# A nanobody against an Asp23/Gls24 family protein: design review

The starting design is a 125-residue nanobody (VHH) that sits across a helix, a strand and neighbouring loops of an Asp23/Gls24 family envelope stress response protein from Actinomycetota. Every structure and outcome here is computed, and none is measured.

Target sequence: MEGQASISSEVLARYAADAAREIDGVRGLVASQLYRHRGVRVSSEDGAVSIELHLDVDWGARFPELGRDVQQRVLEYLERMTGSRPAAVNVVIDSVGPSQ

Starting design: EVQLVESGGGVVQPGGSLRLSCAASGFTFSDSNMYWYRQAAGIERELIASISSSGVIYYVDSVKGRFTISRDNSENTMYLQMNSLRAEDTGLYYCAKGNDTSGLGSRDADDAAYWGQGTLVTVSS

A model of the two together, with the target as the first chain:
Amino acid sequence: MEGQASISSEVLARYAADAAREIDGVRGLVASQLYRHRGVRVSSEDGAVSIELHLDVDWGARFPELGRDVQQRVLEYLERMTGSRPAAVNVVIDSVGPSQ
Amino acid sequence: EVQLVESGGGVVQPGGSLRLSCAASGFTFSDSNMYWYRQAAGIERELIASISSSGVIYYVDSVKGRFTISRDNSENTMYLQMNSLRAEDTGLYYCAKGNDTSGLGSRDADDAAYWGQGTLVTVSS
């Protein structure tokens, strides 16, 4: 199947964002710059794709567990949707929602 | 025996930059949640940034956008790059190791169990 084109950063960001939103405790993603896709930065170095997600999470969320769940879900989803795993999925907790 | 050694503190003018390092030994660094705390005179230590064993990062609002936490598991070292420093950033900066629990889930996390001696950062004109 040589016909498969490279996946655009915008599509990868959409898939990553969709996967992240499925994790309990994720309120949404935080777009920090005009050039970031839905609170997701996609970068590539020597063909290795890295995904960085900027999350808004529930008050009191357990960051390591929530972040690990997001990392795992994004890895699995991107592999399923694109046929390959990114080299890294990085999670930054950029905001925390109100208590309650 | 757990050991955490901070370095890189110093005197800098407002707007300046410093990079702190925390050299760790006596435990499996790659399995541990790691933290930077700071303490200004007369105030309790406060968490400023954290990085989990899997690399999940959190910053408190006062440093967000100015400080960058990172870790190098091959060198057993955590870093804090501090940019755009302000007078209120003056204080003793501590590296801390967690209990490997979910303590990072709160901004007042009690996960930190082991502490370094601290490195002094002074921001003054």
């Amino acid at each position: 199947m040589e016909g498969q084109a490279s996946i655009s950063s915008e599509v990868l960001a959409r898939y990553a964002a969709d996967a992240a939103r499925e994790i309990d405790g994720v309120r949404g993603l935080v777009a920090s710059q005009l050039y970031r896709h839905r609170g997701v930065r996609v970068s590539s170095e020597d063909g290795a794709v890295s995904i960085e997600l900027h999350l808004d999470v529930d008050w009191g969320a357990r960051f390591p567990e929530l972040g690990r769940d997001v990392q795992q879900r994004v890895l699995e989803y991107l592999e399923r949707m694109t046929g390959s795993r990114p080299a890294a999925v990085n999670v930054v907790i950029d905001s925390v929602g109100p208590s309650q | 025996e757990v050991q955490l050694v901070e370095s890189g503190g110093g005197v800098v003018q407002p707007g300046g930059s410093l990079r702190l390092s925390c050299a760790a030994s006596g435990f499996t660094f790659s399995d541990s949640n790691m933290y930077w705390y700071r303490q200004a005179a007369g105030i309790e230590r406060e968490l400023i940034a954290s990085i989990s064993s899997s690399g999940v990062i959190y910053y408190v609002d006062s440093v967000k956008g100015r400080f960058t936490i990172s870790r190098d598991n091959s060198e057993n070292t955590m870093y804090l790059q501090m940019n755009s420093l302000r007078a209120e950033d003056t204080g003793l900066y501590y590296c801390a190791k967690g209990n490997d629990t979910s303590g990072l889930g709160s901004r007042d996390a009690d996960d930190a169990a082991y502490w370094g001696q601290g490195t002094l950062v002074t921001v003054s004109s």

Numbering is sequential along each chain. In the binder's CDR2, I57 pairs its backbone with target strand residues V91 and I93, V56 rests against target G67, V91 and I93, and Y58 meets target F63 and I93. Binder S52 lies on target P64, and binder S54 hydrogen-bonds to target Q71. From CDR3, L104 reaches target P64 and R107 reaches target W59, while framework K64 bonds to the backbone of target D94.

Each trial mutates the best design so far, called the template, and is compared with it.

## S54D and T101G

Carrying S54D and T101G, the modelled complex appears more stable than the starting one. Binder D54 gives up serine's side-chain hydrogen bond to target Q71, keeps the backbone one, and gains a salt bridge with target R68. Binder position 101 has no steady contact before or after, though binder S106 gains a backbone hydrogen bond with target A61. The charge pair is a plausible cause, but neither mutation is isolated. Both enter the template.

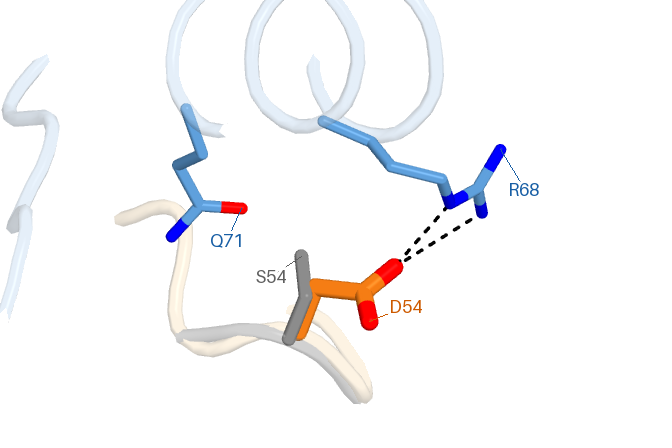
S54D beside target R68 and Q71, with the old side chain gray, the new one orange and target residues blue. Each close-up shows one of several predicted models, with close polar atoms joined by dashes; only those that persist from model to model count as bonds in the text.

## Y58E and R107M

With Y58E and R107M introduced, predicted affinity falls sharply. In the template, binder Y58 lies against target F63 and I93, and binder R107 against target W59 and V96. The variant cannot be placed reliably. A carboxylate probably suits the hydrophobic patch poorly, though either mutation could contribute. Neither is kept.

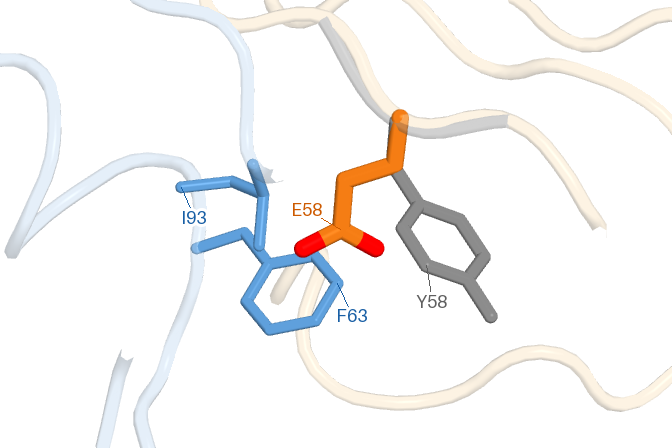
Y58E overlaid on the template's pose, with target F63 and I93.

## Y58V

Computed affinity following Y58V turns out far lower, and no dependable pose emerges. Valine is hydrophobic but probably too short to span target F63 and I93 as the aromatic ring does. Tyrosine stays.

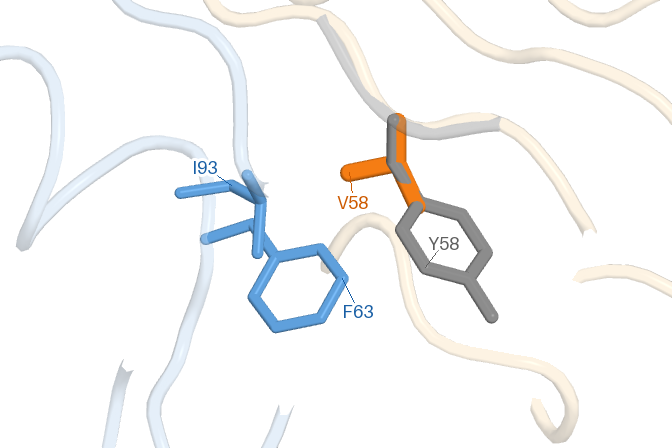
Y58V overlaid on the template's pose, with target F63 and I93.

## G105L

Carrying G105L, the binder is predicted to interact far more weakly than the template. Binder G105 only grazes target A61, R62 and F63, and the variant has no well-defined placement. Leucine may lack room, or the loop may need glycine's backbone freedom. Glycine stays.

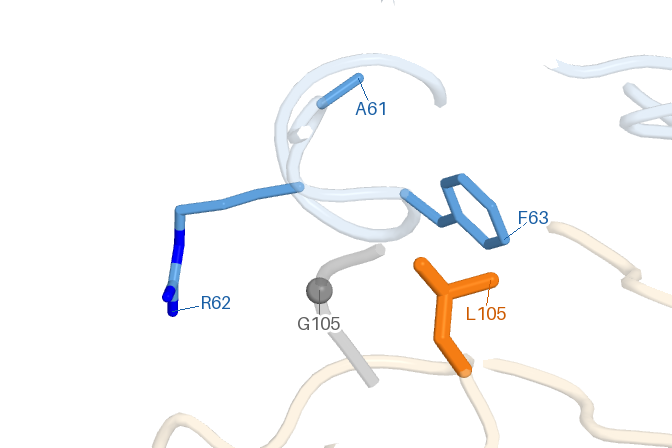
G105L overlaid on the template's pose, with target A61, R62 and F63.

## L104P, S106P, R107K and A109R

Carrying L104P, S106P, R107K and A109R, the modelled complex appears more stable than the template's. Binder P104 meets target F63 and P64, where the template's leucine meets only F63. Binder P106 trades serine's hydrogen bonds to the backbone of target G60 and A61 for contact with target W59. Binder K107 loses arginine's contacts with target W59 and V96, and binder position 109 remains without a steady partner.

Proline may stiffen the loop while offering tryptophan a nonpolar face, but the credit cannot be divided here. All four mutations enter the template.

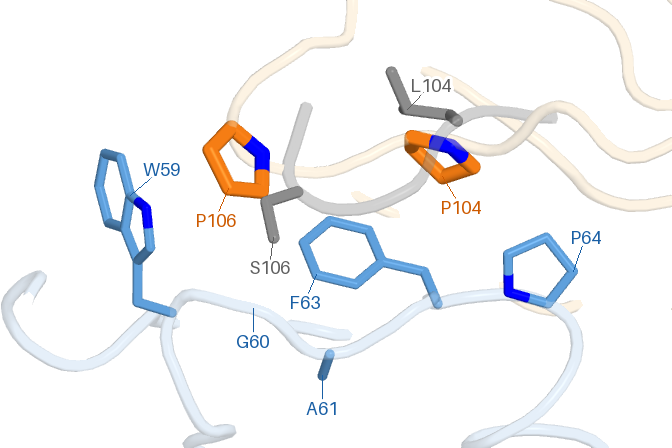
S106P and L104P with target W59, G60, A61, F63 and P64.

## D54W and V56I

With D54W and V56I introduced, expected affinity drops steeply and the pose becomes uncertain. Tryptophan cannot replace the salt bridge to target R68, and isoleucine may crowd the space that binder V56 fills between target G67, V91 and I93. The template is unchanged.

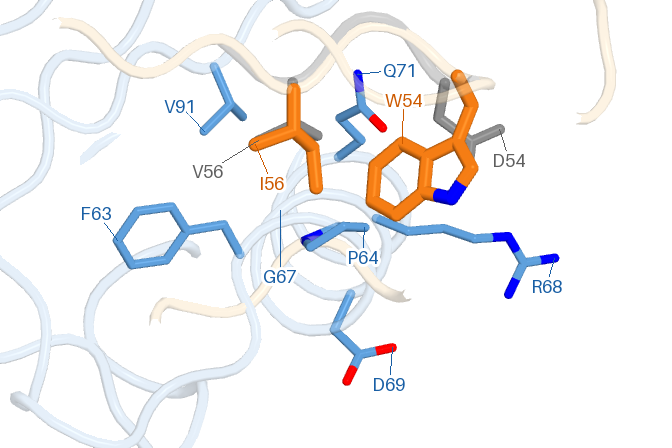
V56I and D54W overlaid on the template's pose, with target residues including G67, R68, Q71 and V91.

## N33Q, V56L, I57L and S102L

Predicted affinity following N33Q, V56L, I57L and S102L turns out much lower, with no trustworthy pose. In the template, binder N33 in CDR1 and S102 in CDR3 merely brush target P64 and R62 respectively, whereas binder V56 and I57 lie along the target strand. Losing two beta-branched residues may disturb that pairing, though the individual effects are unresolved. None is carried forward.

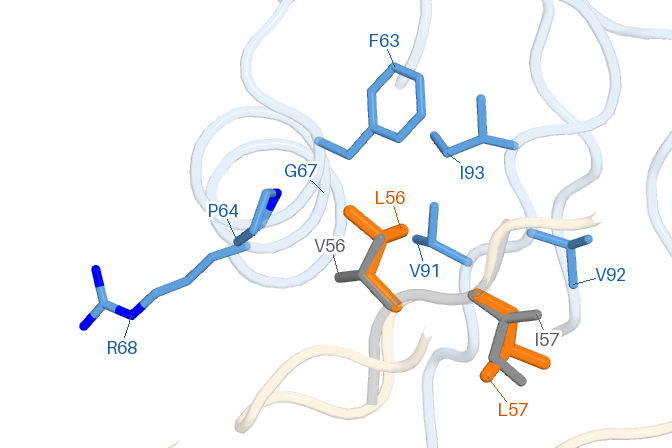
V56L and I57L overlaid on the template's pose, with target residues including G67, V91, V92 and I93.

## G103P and G105A

Carrying G103P and G105A, the binder forms a far weaker computed interaction and cannot be positioned with certainty. Binder G103 skims target P64, and binder G105 skims target A61 and F63. With so little contact to lose, restricting the loop's shape is a plausible cause. Both glycines stay.

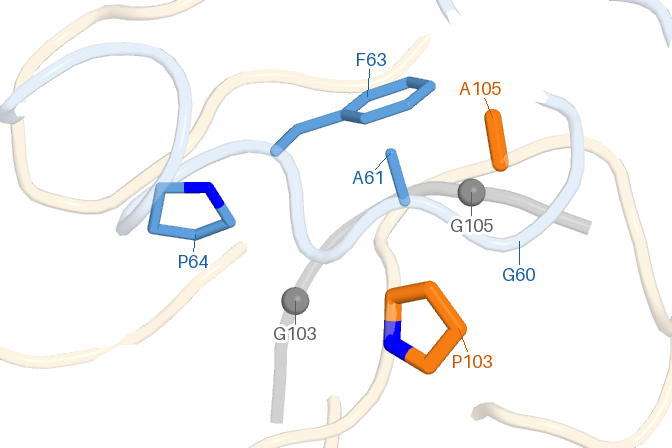
G103P and G105A with target G60, A61, F63 and P64.

## S52N, Y59V, S102F and G105N

Carrying S52N, Y59V, S102F and G105N, the modelled complex appears far less stable, and its geometry is unresolved. In the template, binder S52 rests on target P64 and binder Y59 on target V92, while the two CDR3 positions make only glancing contact. Replacing binder G105 is again suspect, but any of the four could matter. All are dropped.

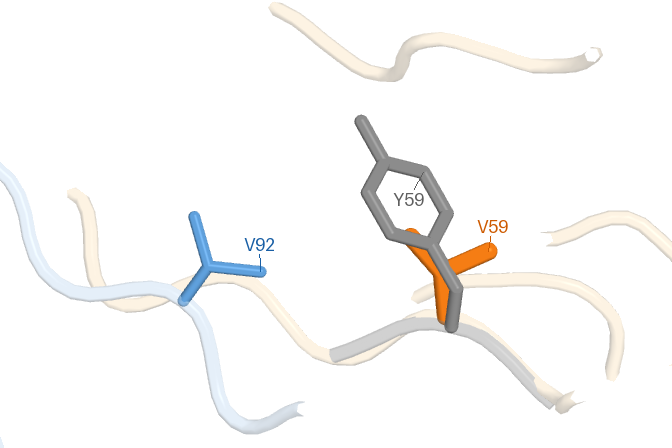
Y59V overlaid on the template's pose, with target V92.

## P104V

With P104V introduced, predicted affinity falls. Valine retains proline's contacts with target F63 and P64, and binder K107 gains hydrogen bonds to the backbone of target W59, G60 and A61. However, binder Y58 loses target F63, which suggests that this aromatic contact outweighs the added polar ones. The template keeps proline.

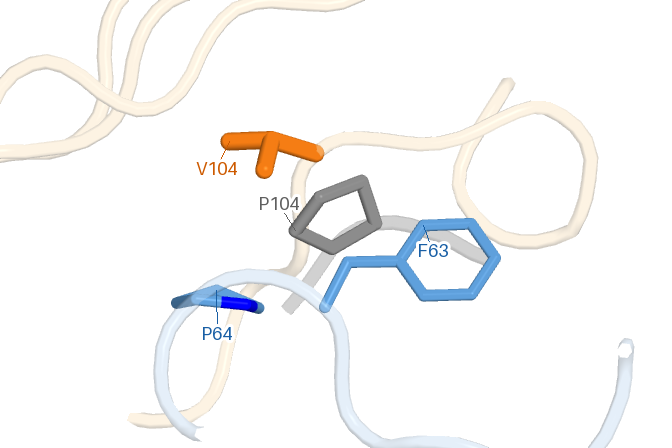
P104V with target F63 and P64.

## N33F and P104W

Computed affinity following N33F and P104W turns out lower. Binder F33 settles against target P64, which asparagine hardly reaches, but binder W104 only brushes target R62 and P64 where proline sits against F63 and P64. The indole may be too bulky for that spot. Neither mutation is kept.

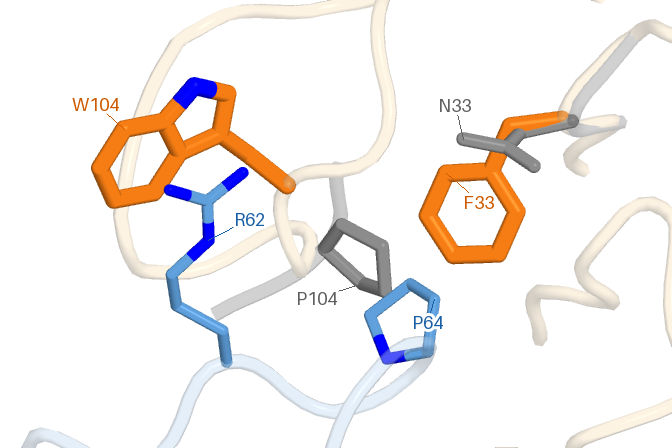
P104W and N33F with target R62 and P64, the template overlaid on the variant's pose.

## D54Q

Carrying D54Q, the binder is expected to interact much more weakly than the template, and no reliable pose is found. Glutamine can still form hydrogen bonds, but it is longer and neutral. This points to the salt bridge between binder D54 and target R68 as important. Aspartate stays.

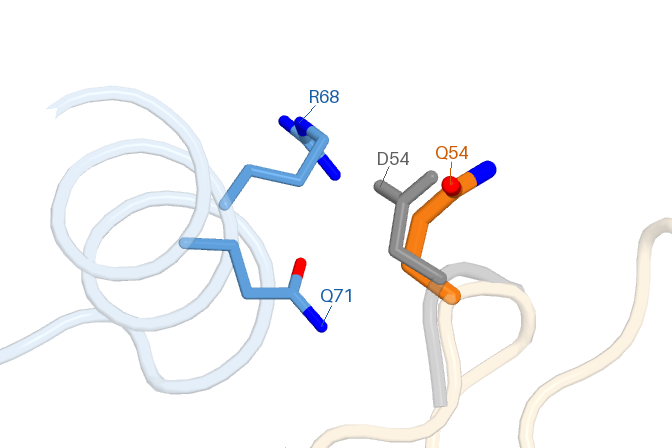
D54Q with target R68 and Q71.

## G105H

Carrying G105H, the modelled complex appears much less stable. In place of glycine's light touch on target A61 and F63, histidine lies against target W59 and hydrogen-bonds to its backbone. Binder K107 also gains contact with that tryptophan. These additions do not explain the loss, which may reflect strain in a loop that needs glycine. The mutation is dropped.

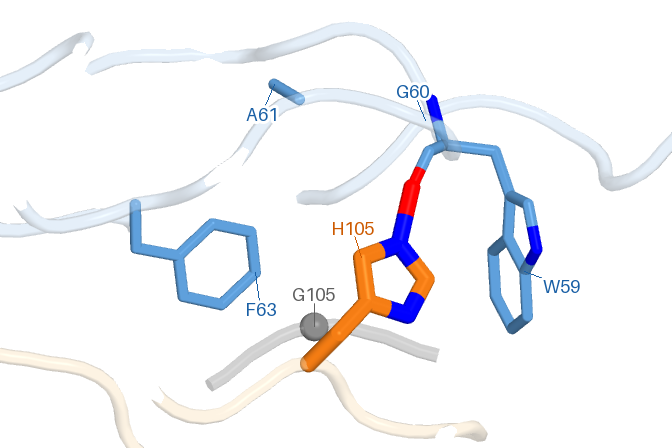
G105H with target W59, G60, A61 and F63.

## S52F, Y59L, P104F and P106V

With S52F, Y59L, P104F and P106V introduced, computed affinity falls heavily, leaving no credible placement. All four template residues touch the target: S52 at P64, Y59 at V92, P104 at F63 and P64, and P106 at W59. Two phenyl rings near target P64 may overcrowd it, although no single cause is isolated. The template stands.

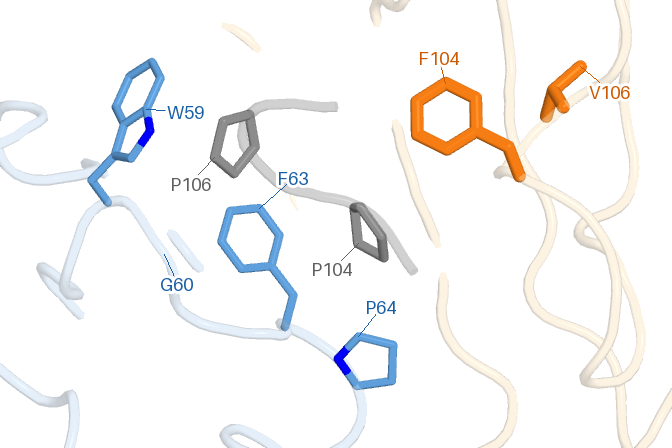
P104F and P106V overlaid on the template's pose, with target W59, G60, F63 and P64.

## P104L

Predicted affinity following P104L turns out far higher. The restored leucine contacts target F63 and P64, as proline does. Elsewhere, binder Y58 gains target V96 and binder K107 gains target W59 and G60, while binder V56 loses target I93.

Leucine's longer, flexible side chain may fit the patch better and let its neighbours settle. The earlier gain that included L104P therefore probably came from the accompanying mutations. P104L enters the template.

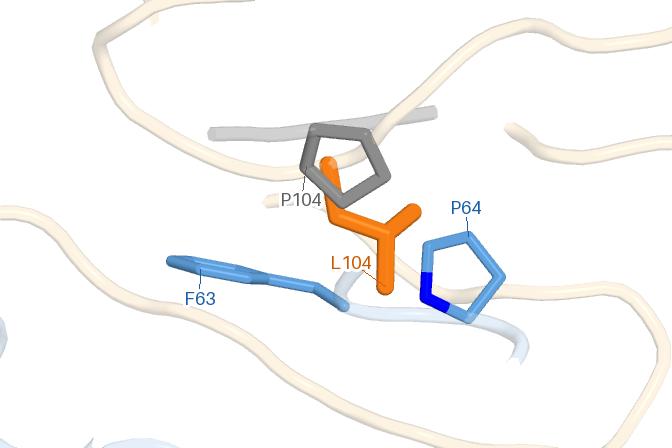
P104L with target F63 and P64.

## N33F

Carrying N33F, the binder forms a far weaker predicted interaction than the template. The ring makes fuller contact with target P64 than asparagine does, but binder S52 loses that same residue. Binder G101 also loses a backbone hydrogen bond to target R62, and binder K107 loses target G60. The added bulk seems to displace useful contacts, and asparagine stays.

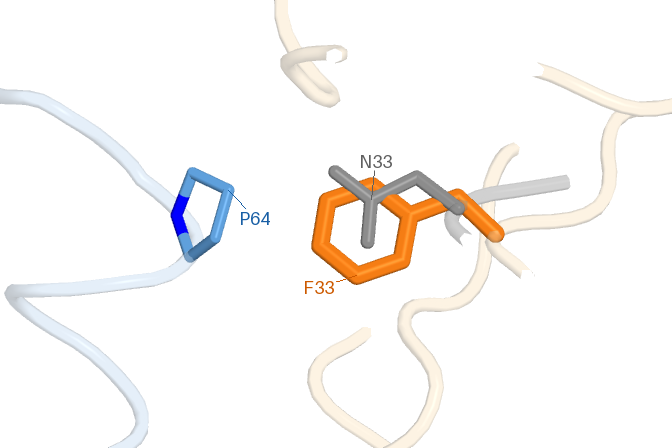
N33F with target P64.

## I57K and S102W

Carrying I57K and S102W, the modelled complex appears far less stable and has no settled arrangement. Binder I57 pairs with the target strand and covers target V92, a role that charged lysine may fill poorly. Binder S102 only grazes target R62 and P64, and tryptophan there could disturb the loop. The effects cannot be separated, and neither mutation is kept.

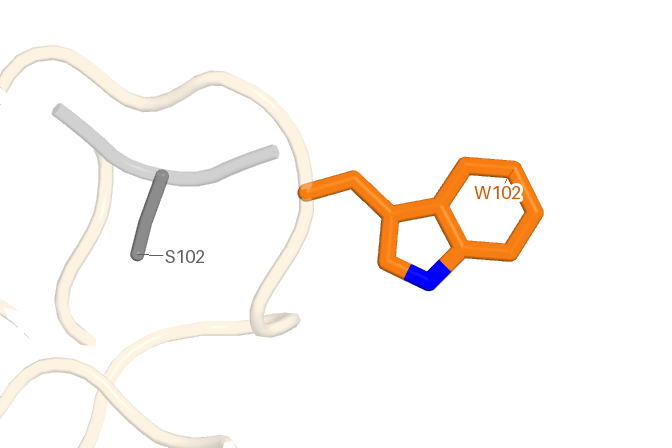
S102W overlaid on the template's pose, with no target residue near enough to draw.

## The resulting design

The best design is the template produced by P104L, predicted to bind far better than the start and with a confidently modelled interface. It differs from the start by S54D, T101G, S106P, R107K and A109R.

Final design: EVQLVESGGGVVQPGGSLRLSCAASGFTFSDSNMYWYRQAAGIERELIASISSDGVIYYVDSVKGRFTISRDNSENTMYLQMNSLRAEDTGLYYCAKGNDGSGLGPKDRDDAAYWGQGTLVTVSS

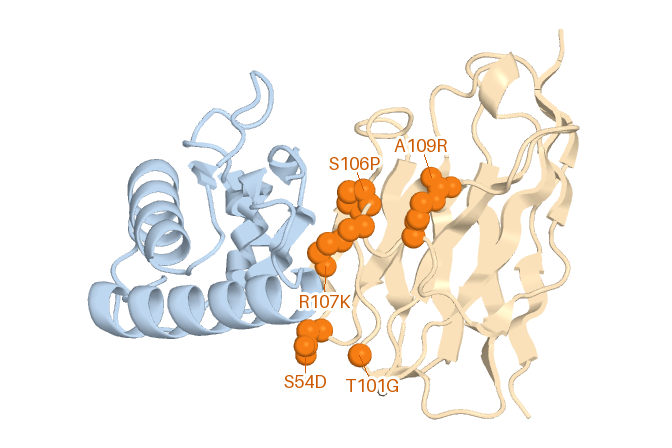
The whole final complex, with the target pale blue, the binder pale orange and side chains that differ from the start as orange spheres.

## What this target wants

In and around CDR2, the predictions favor a short acidic residue, D54, facing target R68 and an aromatic Y58 over target F63, I93 and V96. Single mutations support both. Binder V56, I57 and Y59 provide hydrophobic contact along the target strand, and a small S52 sits on target P64, though these are only varied in combination. Framework K64 retains its contact with target D94 but is untested.

In CDR3, the predictions favor leucine at 104 against target F63 and P64, followed by glycine at 105. Binder P106 and K107 cover target W59, although their separate contributions are unknown and the lysine lies near the like charge of target R62.

They disfavor replacing binder G105, neutralizing D54, removing the ring of Y58, or crowding target P64 with aromatic side chains. Extra contacts alone are a poor guide on this surface, since several variants add them and still lose predicted affinity.